# Mutating a nanobody against human immunoglobulin superfamily member 10

The target is an Ig-like C2-type domain of human immunoglobulin superfamily member 10.

Target sequence: PPLINGLYTNRTVIKATAVRHSKKHFDCRAEGTPSPEVMWIMPDNIFLTAPYYGSRITVHKNGTLEIRNVRLSDSADFICVARNEGGESVLVVQLEVL

Starting nanobody, numbered sequentially along the chain: EVQLLESGGGEVQPGGSLRLSCAASGFTVSDYWMSWYRQAPGKQREWVSIILLTGVTRYAESVKGRFTISRDNAKNTLYLQMSSLRAEDTAVYYCARPIDRLRPGGNDDDDAYWGQGTLVTVKP

Here is the predicted structure of the unmutated complex.
């Protein structure tokens, strides 16, 4: 399965905080052979394949999720999925907005 | 041929519990993302839960903490354990194998697969 952010496990959970109205980045740098595809699953079950360019949300080509003008409603779990033919790896980001 | 057959629905009192089952054939459940959806009378079908290949799960906010998705790979079966049921949980529940945009071009079909549904009624 792919590595996410250099970690060998196929499941990682991190906790994060952000202040309202700020900008926040979450890395999901995927590595593997074959080169993995990256997708973020948003809290509302919307699937965003890298790259994605929205008004508040960008998923960069390298897998980084960027949230601009963070809102209290963004307090949720964000899931990055990296997949190739060798398997699937998942990073769960538990975001609390202050 | 991909088939999904739900069972376990019925009538239950508020606060009660039910376990829904979805027997899959034509594919291995653990090789795919699997989901539950529901549709209340007069409403649009809404997503309830998903389980990823890794076993990571996610739930709609309205059911979080009360419902648990799981699978039994030996029986090739997906489950939805429902507890603390409320009148607003009354709906037809559907098992689904959703489209997986990350699956490389070897996907046997590009369409989502749905079961026929099982009715859950929570008495007022």
């Amino acid at each position: 399965p792919p590595l996410i952010n250099g970690l060998y496990t196929n499941r990682t959970v991190i906790k994060a905080t952000a202040v309202r109205h700020s900008k926040k980045h979450f890395d999901c740098r995927a590595e593997g052979t074959p080169s993995p595809e990256v997708m973020w699953i948003m809290p509302d079950n919307i699937f965003l394949t890298a790259p994605y360019y929205g008004s508040r949300i960008t998923v960069h080509k390298n897998g980084t999720l960027e949230i601009r003008n963070v809102r209290l409603s963004d307090s949720a779990d964000f899931i990055c999925v990296a997949r190739n033919e060798g398997g699937e790896s998942v990073l769960v980001v538990q975001l609390e907005v202050l | 041929e991909v088939q999904l057959l739900e069972s376990g629905g019925g009538e239950v009192q508020p606060g009660g519990s039910l376990r829904l089952s979805c027997a899959a054939s034509g594919f291995t459940v653990s090789d795919y993302w699997m989901s539950w959806y529901r549709q209340a009378p007069g409403k649009q079908r809404e997503w309830v839960s998903i389980i990823l290949l890794t076993g990571v799960t996610r739930y709609a906010e309205s059911v979080k903490g009360r419902f648990t998705i799981s699978r039994d790979n030996a029986k090739n079966t997906l489950y939805l354990q429902m507890s603390s049921l409320r009148a607003e949980d009354t709906a037809v529940y559907y098992c689904a194998r959703p489209i997986d945009r990350l699956r490389p071009g070897g996907n046997d079909d590009d369409d989502a697969y749905w079961g026929q549904g099982t009715l859950v009624t929570v008495k007022p």

Every structure and outcome here comes from a computational prediction, and none has been measured.

## Mutant 1: positions 100 and 101

In the binder's CDR3, aspartate 100 goes to glutamate and arginine 101 to threonine. Asp100 forms a salt bridge with target Arg83, while Arg101 only grazes target Met39. The pair is predicted to strongly disfavor complex formation, so the starting design stays.

Neither new residue holds a steady contact, and binder Leu102 slips off target Glu37 and Val81. Glutamate keeps the charge, so the bridge may depend on side-chain length, though the two mutations cannot be separated.

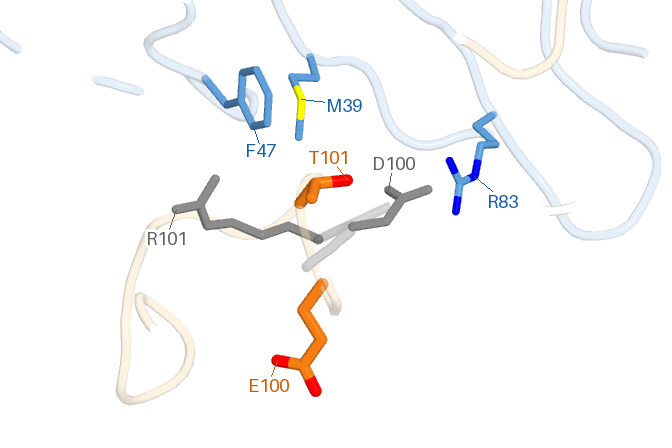
Aspartate 100 to glutamate and arginine 101 to threonine, with old side chains gray, new ones orange, and target Met39, Phe47 and Arg83 blue. Here and below, any dashes link polar atoms that lie close in one sampled model; the discussion ignores those that don't recur across predictions.

## Mutant 2: position 52

Leucine 52 to valine shortens a CDR2 side chain that rests against target Ile41. The modelled interface is much less stable afterward, and leucine stays.

Val52 lies against target Glu88 instead. It probably cannot reach Ile41, and a charged residue is a poor substitute for that hydrophobic partner.

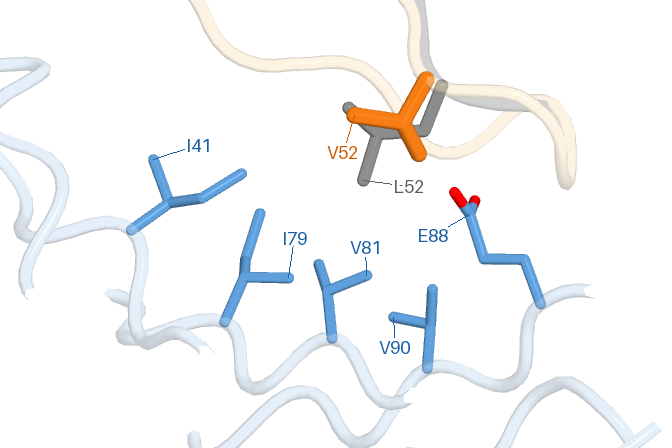
Leucine 52 to valine, with target Ile41, Ile79, Val81, Glu88 and Val90.

## Mutant 3: position 33

The mutation is tryptophan 33 to tyrosine, in CDR1. The indole covers target Met39, Phe47, Val81 and Arg83 and hydrogen-bonds to Glu88. Against the starting design, the predicted binding advantage goes to the mutant, which becomes the best design so far.

Tyr33 sits against target Phe47 and Glu88 and hydrogen-bonds to both Arg83 and Glu88. Binder Ile50 also reaches target Phe47, although binder Leu53 and Thr54 lose their backbone hydrogen bonds with Glu88. A phenolic hydroxyl can both donate and accept, which plausibly suits a site between opposite charges.

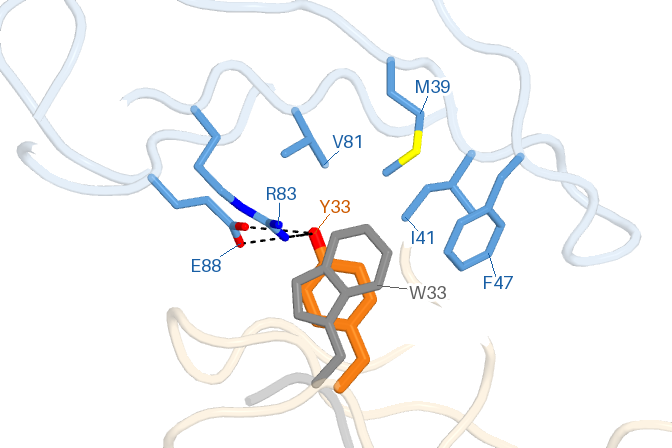
Tryptophan 33 to tyrosine, with target Met39, Phe47, Val81, Arg83 and Glu88.

## Mutant 4: position 102

Leucine 102 to aspartate puts a charge where CDR3 leans on target Glu37, Met39 and Arg83. Placed in the best design so far, it shifts predicted binding sharply for the worse and is dropped.

Asp102 makes only a backbone hydrogen bond with target Arg83, and binder Asp100 loses its salt bridge. Binder Pro104 settles onto target Met39 and Phe47, apparently without compensating. The carboxylate likely suffers from lost nonpolar contact and from repulsion by target Glu37.

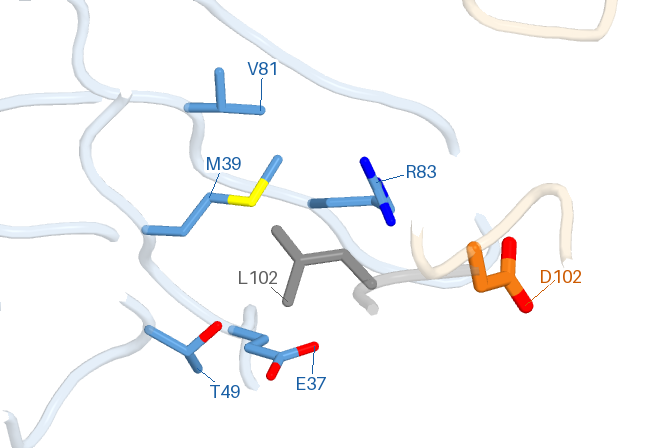
Leucine 102 to aspartate, with target Glu37, Met39, Val81 and Arg83.

## Mutant 5: position 107

Asparagine 107 to proline alters a CDR3 residue with no lasting target contact. In the prediction it heavily disfavors complex formation, so asparagine stays.

Pro107 does not engage the target either, yet the binder's Asp100 salt bridge disappears and its Leu102 leaves target Glu37 and Met39. Binder Thr54 gains hydrogen bonds to target Glu88. Proline restricts the backbone, so the likeliest explanation is a reshaped CDR3 that presents its contact residues poorly.

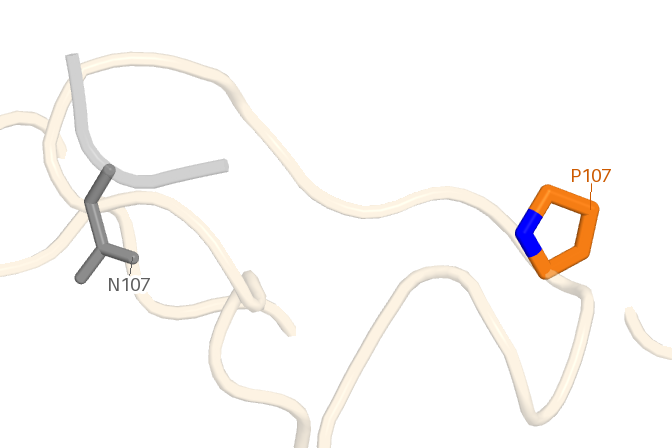
Asparagine 107 to proline, with the old binder laid onto the new pose and no target residue near enough to draw.

## Mutant 6: positions 55 and 58

CDR2 takes two mutations, glycine 55 to alanine and arginine 58 to lysine. Gly55 brushes target Arg11. Arg58 lies along target Pro43, Asp77 and Ile79 and hydrogen-bonds to the backbone of Met42 and Asp77. The resulting interface is predicted to be more stable, and both mutations carry forward.

Ala55 still only brushes Arg11. Lys58 adds contact with target Ile41 and bonds to the backbone of Met42 and Pro43, while binder Lys64, in the framework, gains a salt bridge with target Asp77. The visible changes cluster around position 58, but neither mutation is tested alone.

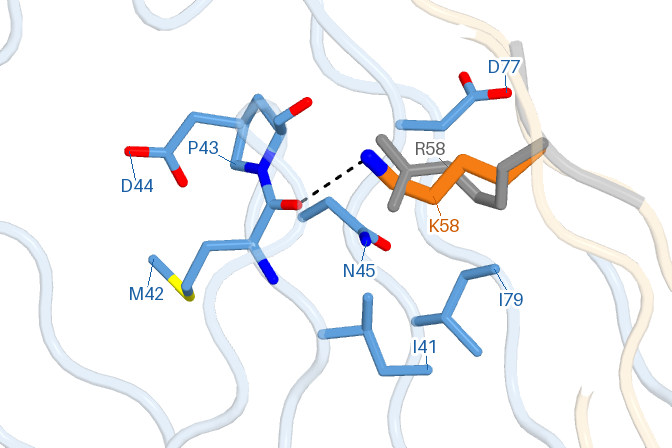
Arginine 58 to lysine, with target Ile41, Met42, Pro43, Asp77 and Ile79.

## Mutant 7: position 52

Leucine 52 to isoleucine moves the branch in a binder side chain that now touches target Ile41 and Ile79. The advantage in predicted binding goes to the best design so far, which keeps its leucine.

Ile52 skims target Ile41, Ile79, Val81, Glu88 and Val90 without seating against any. Together with the valine result, this suggests that branching next to the backbone fits poorly here.

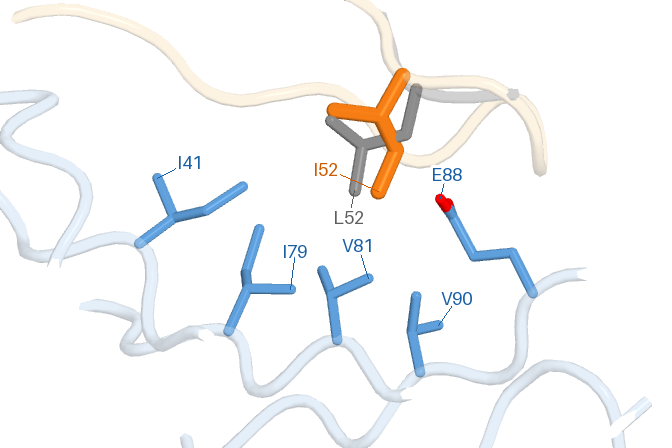
Leucine 52 to isoleucine, with target Ile41, Ile79, Val81, Glu88 and Val90.

## Mutant 8: positions 33 and 101

This mutant combines tyrosine 33 to histidine with arginine 101 to serine. Binder Tyr33 contacts target Met39, Phe47 and Glu88 and hydrogen-bonds to Arg83 and Glu88, while binder Arg101 just reaches target Phe47 and Thr49. Together the mutations shift predicted binding very unfavorably, and neither is kept.

The binder can no longer be placed reliably, so there are no new contacts to read. Losing the well-connected tyrosine is the natural suspect, though this pair alone cannot establish that.

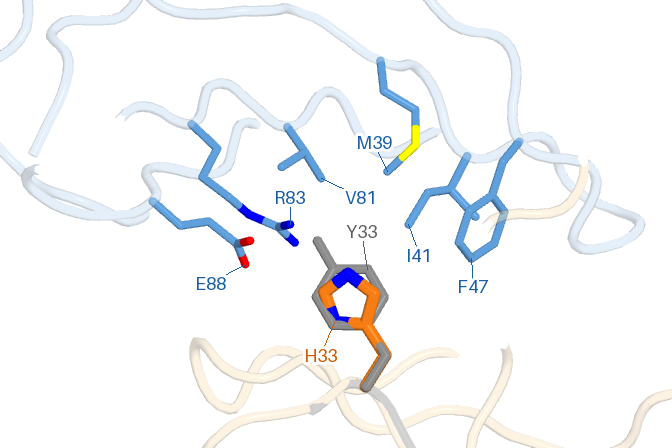
Tyrosine 33 to histidine in the double mutant, laid onto the earlier pose, with target Met39, Phe47, Arg83 and Glu88.

## Mutant 9: position 33

Tyrosine 33 to histidine now comes alone, replacing the binder ring that links target Phe47, Arg83 and Glu88. It is expected to strongly disfavor complex formation, and tyrosine stays.

Again no dependable pose emerges, so histidine is enough to do the damage without the serine. Its shorter, more polar side chain probably cannot reach the partners of the tyrosine hydroxyl.

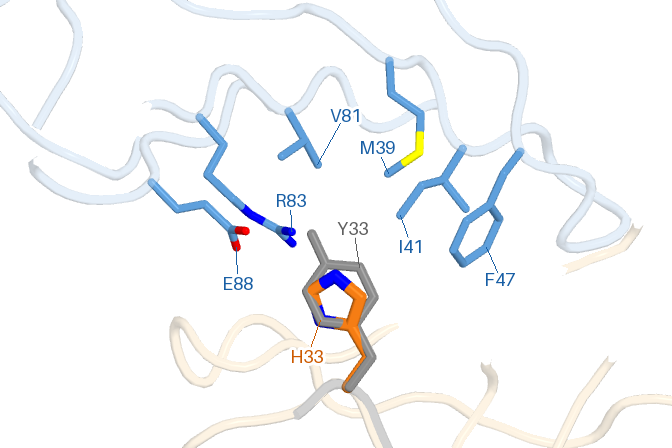
Tyrosine 33 to histidine alone, laid onto the earlier pose, with target Met39, Phe47, Arg83 and Glu88.

## Mutant 10: position 103

Arginine 103 to threonine removes a positive CDR3 charge that sits at the fringe of target Arg83. The computed interface is far less stable after the change, so arginine stays.

Thr103 has no steady partner. Over in CDR2, Lys58 loses its hydrogen bonds to the target backbone, Leu52 trades target Ile79 for Val90, and Thr54 gains bonds to target Glu88. Separating like charges might have helped, but Arg103 may support the loop's shape or the docking angle. Its own contacts do not explain the loss.

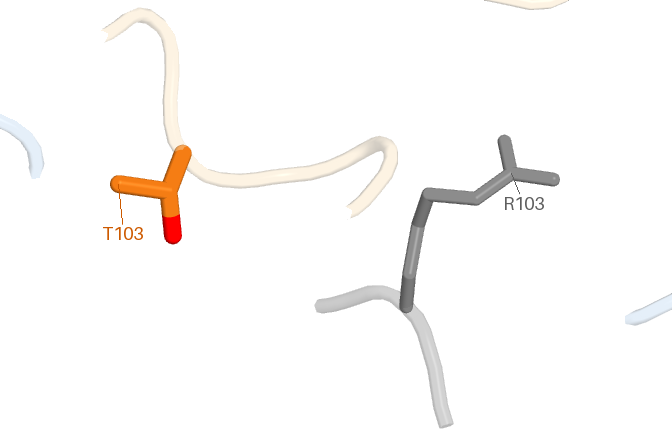
Arginine 103 to threonine, with the old binder laid onto the new pose and no target residue near enough to draw.

## Mutant 11: position 100

Aspartate 100 to tryptophan replaces the binder's salt bridge to target Arg83 with a large aromatic group. In predicted binding, the best design so far has a wide advantage and is retained.

Trp100 lies against target Met39 and Arg83, but binder Tyr33 loses its hydrogen bond to that arginine and binder Leu102 loses contact with it too. The indole seems to disrupt the arrangement around Arg83 as well as removing its counter-charge.

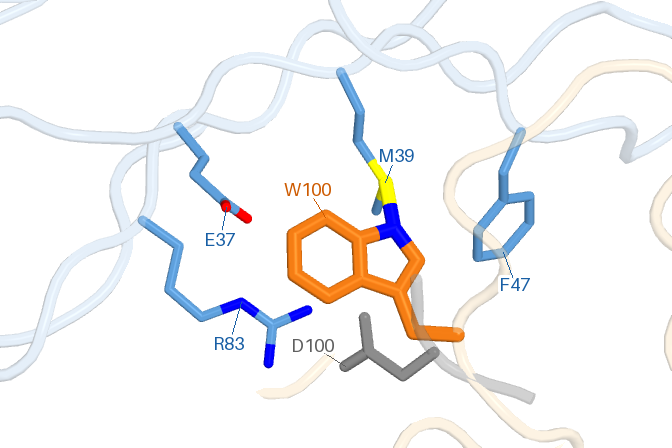
Aspartate 100 to tryptophan, with target Glu37, Met39, Phe47 and Arg83.

## Mutant 12: position 33

Tyrosine 33 to glutamate puts an acid where the binder's ring meets target Met39, Phe47, Arg83 and Glu88. In the best design so far, it moves modelled binding steeply downward and is discarded.

The complex has no trustworthy arrangement. Glutamate could in principle pair with Arg83, but it offers no aromatic face and probably repels Glu88.

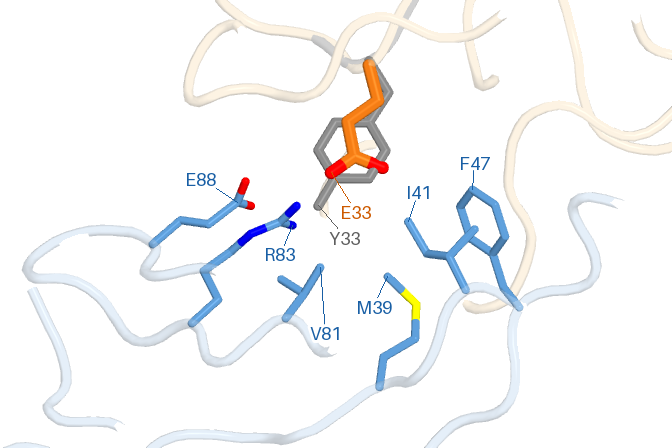
Tyrosine 33 to glutamate, laid onto the earlier pose, with target Met39, Phe47, Arg83 and Glu88.

## Mutant 13: positions 56 and 103

Valine 56 to aspartate in CDR2 comes with arginine 103 to leucine in CDR3. Val56 nestles against target Arg11 and Val90, while Arg103 is marginally in contact with target Arg83. The combination is predicted to greatly disfavor complex formation and is dropped.

The pose is too uncertain to interpret. Burying a carboxylate against Val90 could be costly, but replacing Arg103 already fares badly in mutant 10, so either mutation could be responsible.

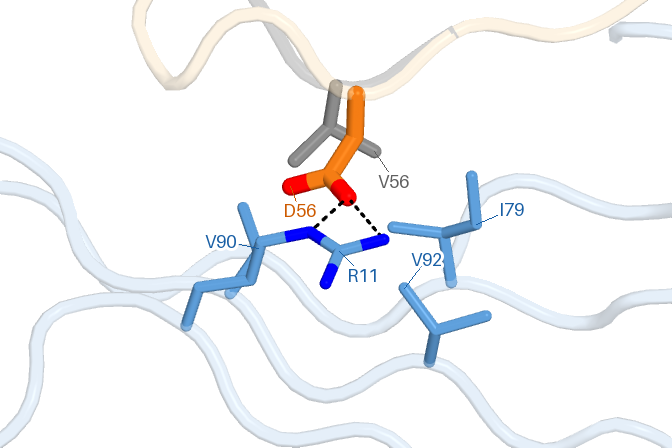
Valine 56 to aspartate, with target Arg11, Ile79, Val90 and Val92.

## Mutant 14: positions 54 and 99

Here threonine 54 goes to valine in CDR2, and isoleucine 99 to arginine in CDR3. Thr54 touches target Glu88 and makes a backbone hydrogen bond with Arg11, while Ile99 grazes target Phe47. The modelled interface is about as stable as before, and neither mutation is adopted.

Val54 keeps the threonine's contacts and adds target Val90, and Arg99 remains peripheral. Unless the effects cancel, the threonine hydroxyl seems dispensable and position 99 tolerant.

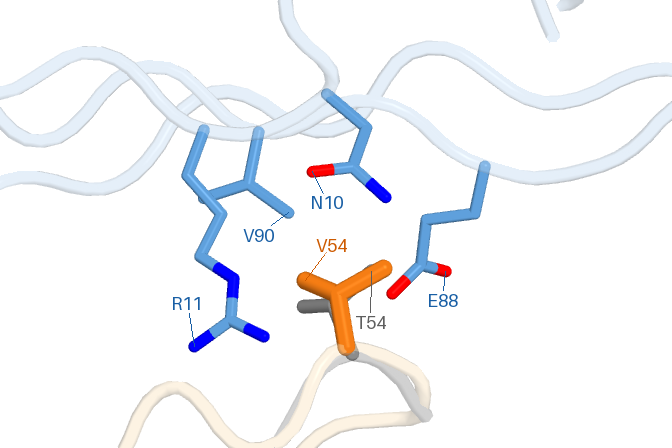
Threonine 54 to valine, with target Asn10, Arg11, Glu88 and Val90.

## Mutant 15: position 58

Lysine 58 to serine trims a binder side chain that runs past target Ile41, Pro43, Asp77 and Ile79 and bonds to the backbone of Met42 and Pro43. Against the best design so far, predicted binding is roughly a tie, so lysine stays.

Ser58 only just reaches target Ile79, and binder Lys64 loses its salt bridge. Meanwhile binder Trp47 picks up target Asp44, and binder Thr54 picks up target Val90. Those gains may offset the losses, or the lysine's contacts may be worth less than they look.

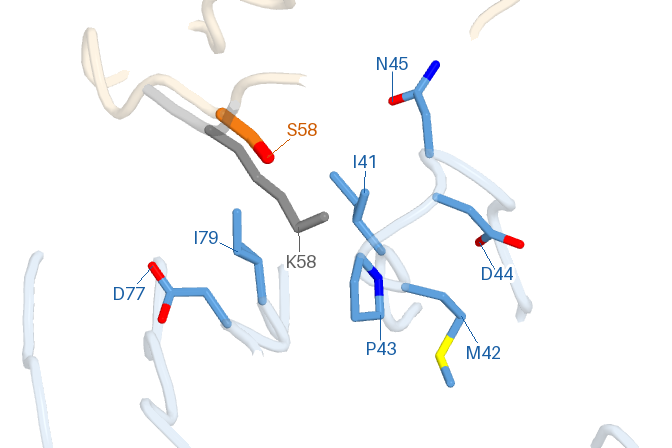
Lysine 58 to serine, with target Met42, Pro43, Asp44, Asp77 and Ile79.

## Mutant 16: position 53

Leucine 53 to histidine changes a CDR2 residue resting on target Glu88. Introduced into the best design so far, it causes a large unfavorable shift in predicted binding, and leucine stays.

No reliable pose is found, so contacts cannot explain the size of the effect. A rigid polar ring may simply fit badly where the aliphatic side chain sits.

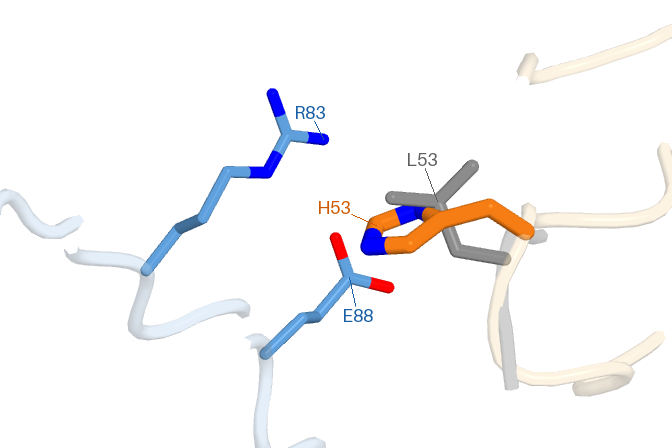
Leucine 53 to histidine, laid onto the earlier pose, with target Arg83 and Glu88.

## Mutant 17: position 58

Lysine 58 to histidine places a ring where the binder meets target Ile41, Pro43, Asp77, Ile79 and the Met42 backbone. It is predicted to favor complex formation and is carried forward.

His58 keeps the hydrogen bond to the Met42 backbone and lies against Pro43, Asp77 and Ile79. As with serine, binder Trp47 gains target Asp44, binder Thr54 gains target Val90, and binder Leu52 leaves target Ile79. This time, though, the binder's Lys64 salt bridge survives. Histidine may be compact enough to allow those gains while preserving most of what lysine offers.

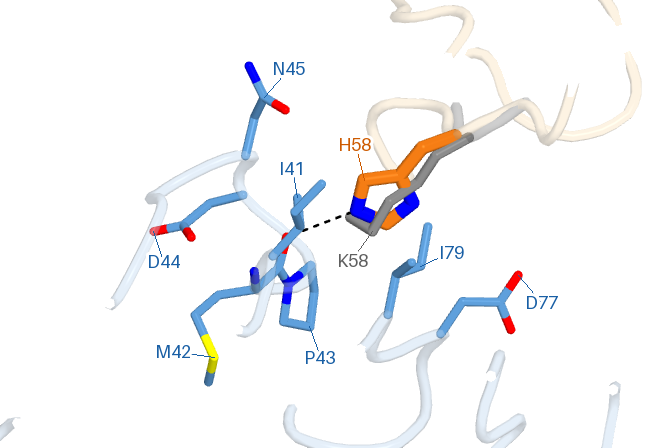
Lysine 58 to histidine, with target Met42, Pro43, Asp44, Asp77 and Ile79.

## The final design and what the target wants

The best design overall is mutant 17: EVQLLESGGGEVQPGGSLRLSCAASGFTVSDYYMSWYRQAPGKQREWVSIILLTAVTHYAESVKGRFTISRDNAKNTLYLQMSSLRAEDTAVYYCARPIDRLRPGGNDDDDAYWGQGTLVTVKP

It differs from the start by tryptophan 33 to tyrosine, glycine 55 to alanine and arginine 58 to histidine. Its predicted binding is far better, and its interface is modelled with confidence.

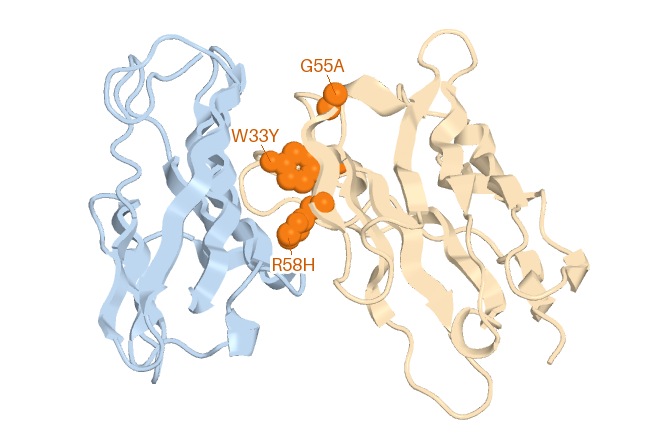
The final complex, with the target pale blue, the binder pale orange and side chains that differ from the start as orange spheres.

The predictions favor a binder organized around target Arg83, Glu88 and the neighboring hydrophobic strand surface. At binder position 33, tyrosine does best, offering a ring to target Phe47 and hydrogen bonds to both charged residues. In CDR3 they favor a short acid at 100 to pair with target Arg83, and leucine at 102 to cover target Met39.

In CDR2 they favor leucine at both 52 and 53, against target Ile41 and Glu88 respectively. Binder Val56 covers target Arg11 and Val90, though it is never tested alone. Position 54 appears to accept threonine or valine. Position 58 is also permissive, with histidine preferred against the target backbone at Met42, while binder Lys64 pairs with target Asp77.

The changes to avoid in the binder, by these predictions, are histidine or glutamate at 33, beta-branched residues at 52, histidine at 53, tryptophan at 100 and aspartate at 102. They also favor leaving binder Arg103 and Asn107 alone, since these make little or no target contact but may hold CDR3 in the shape the interface needs.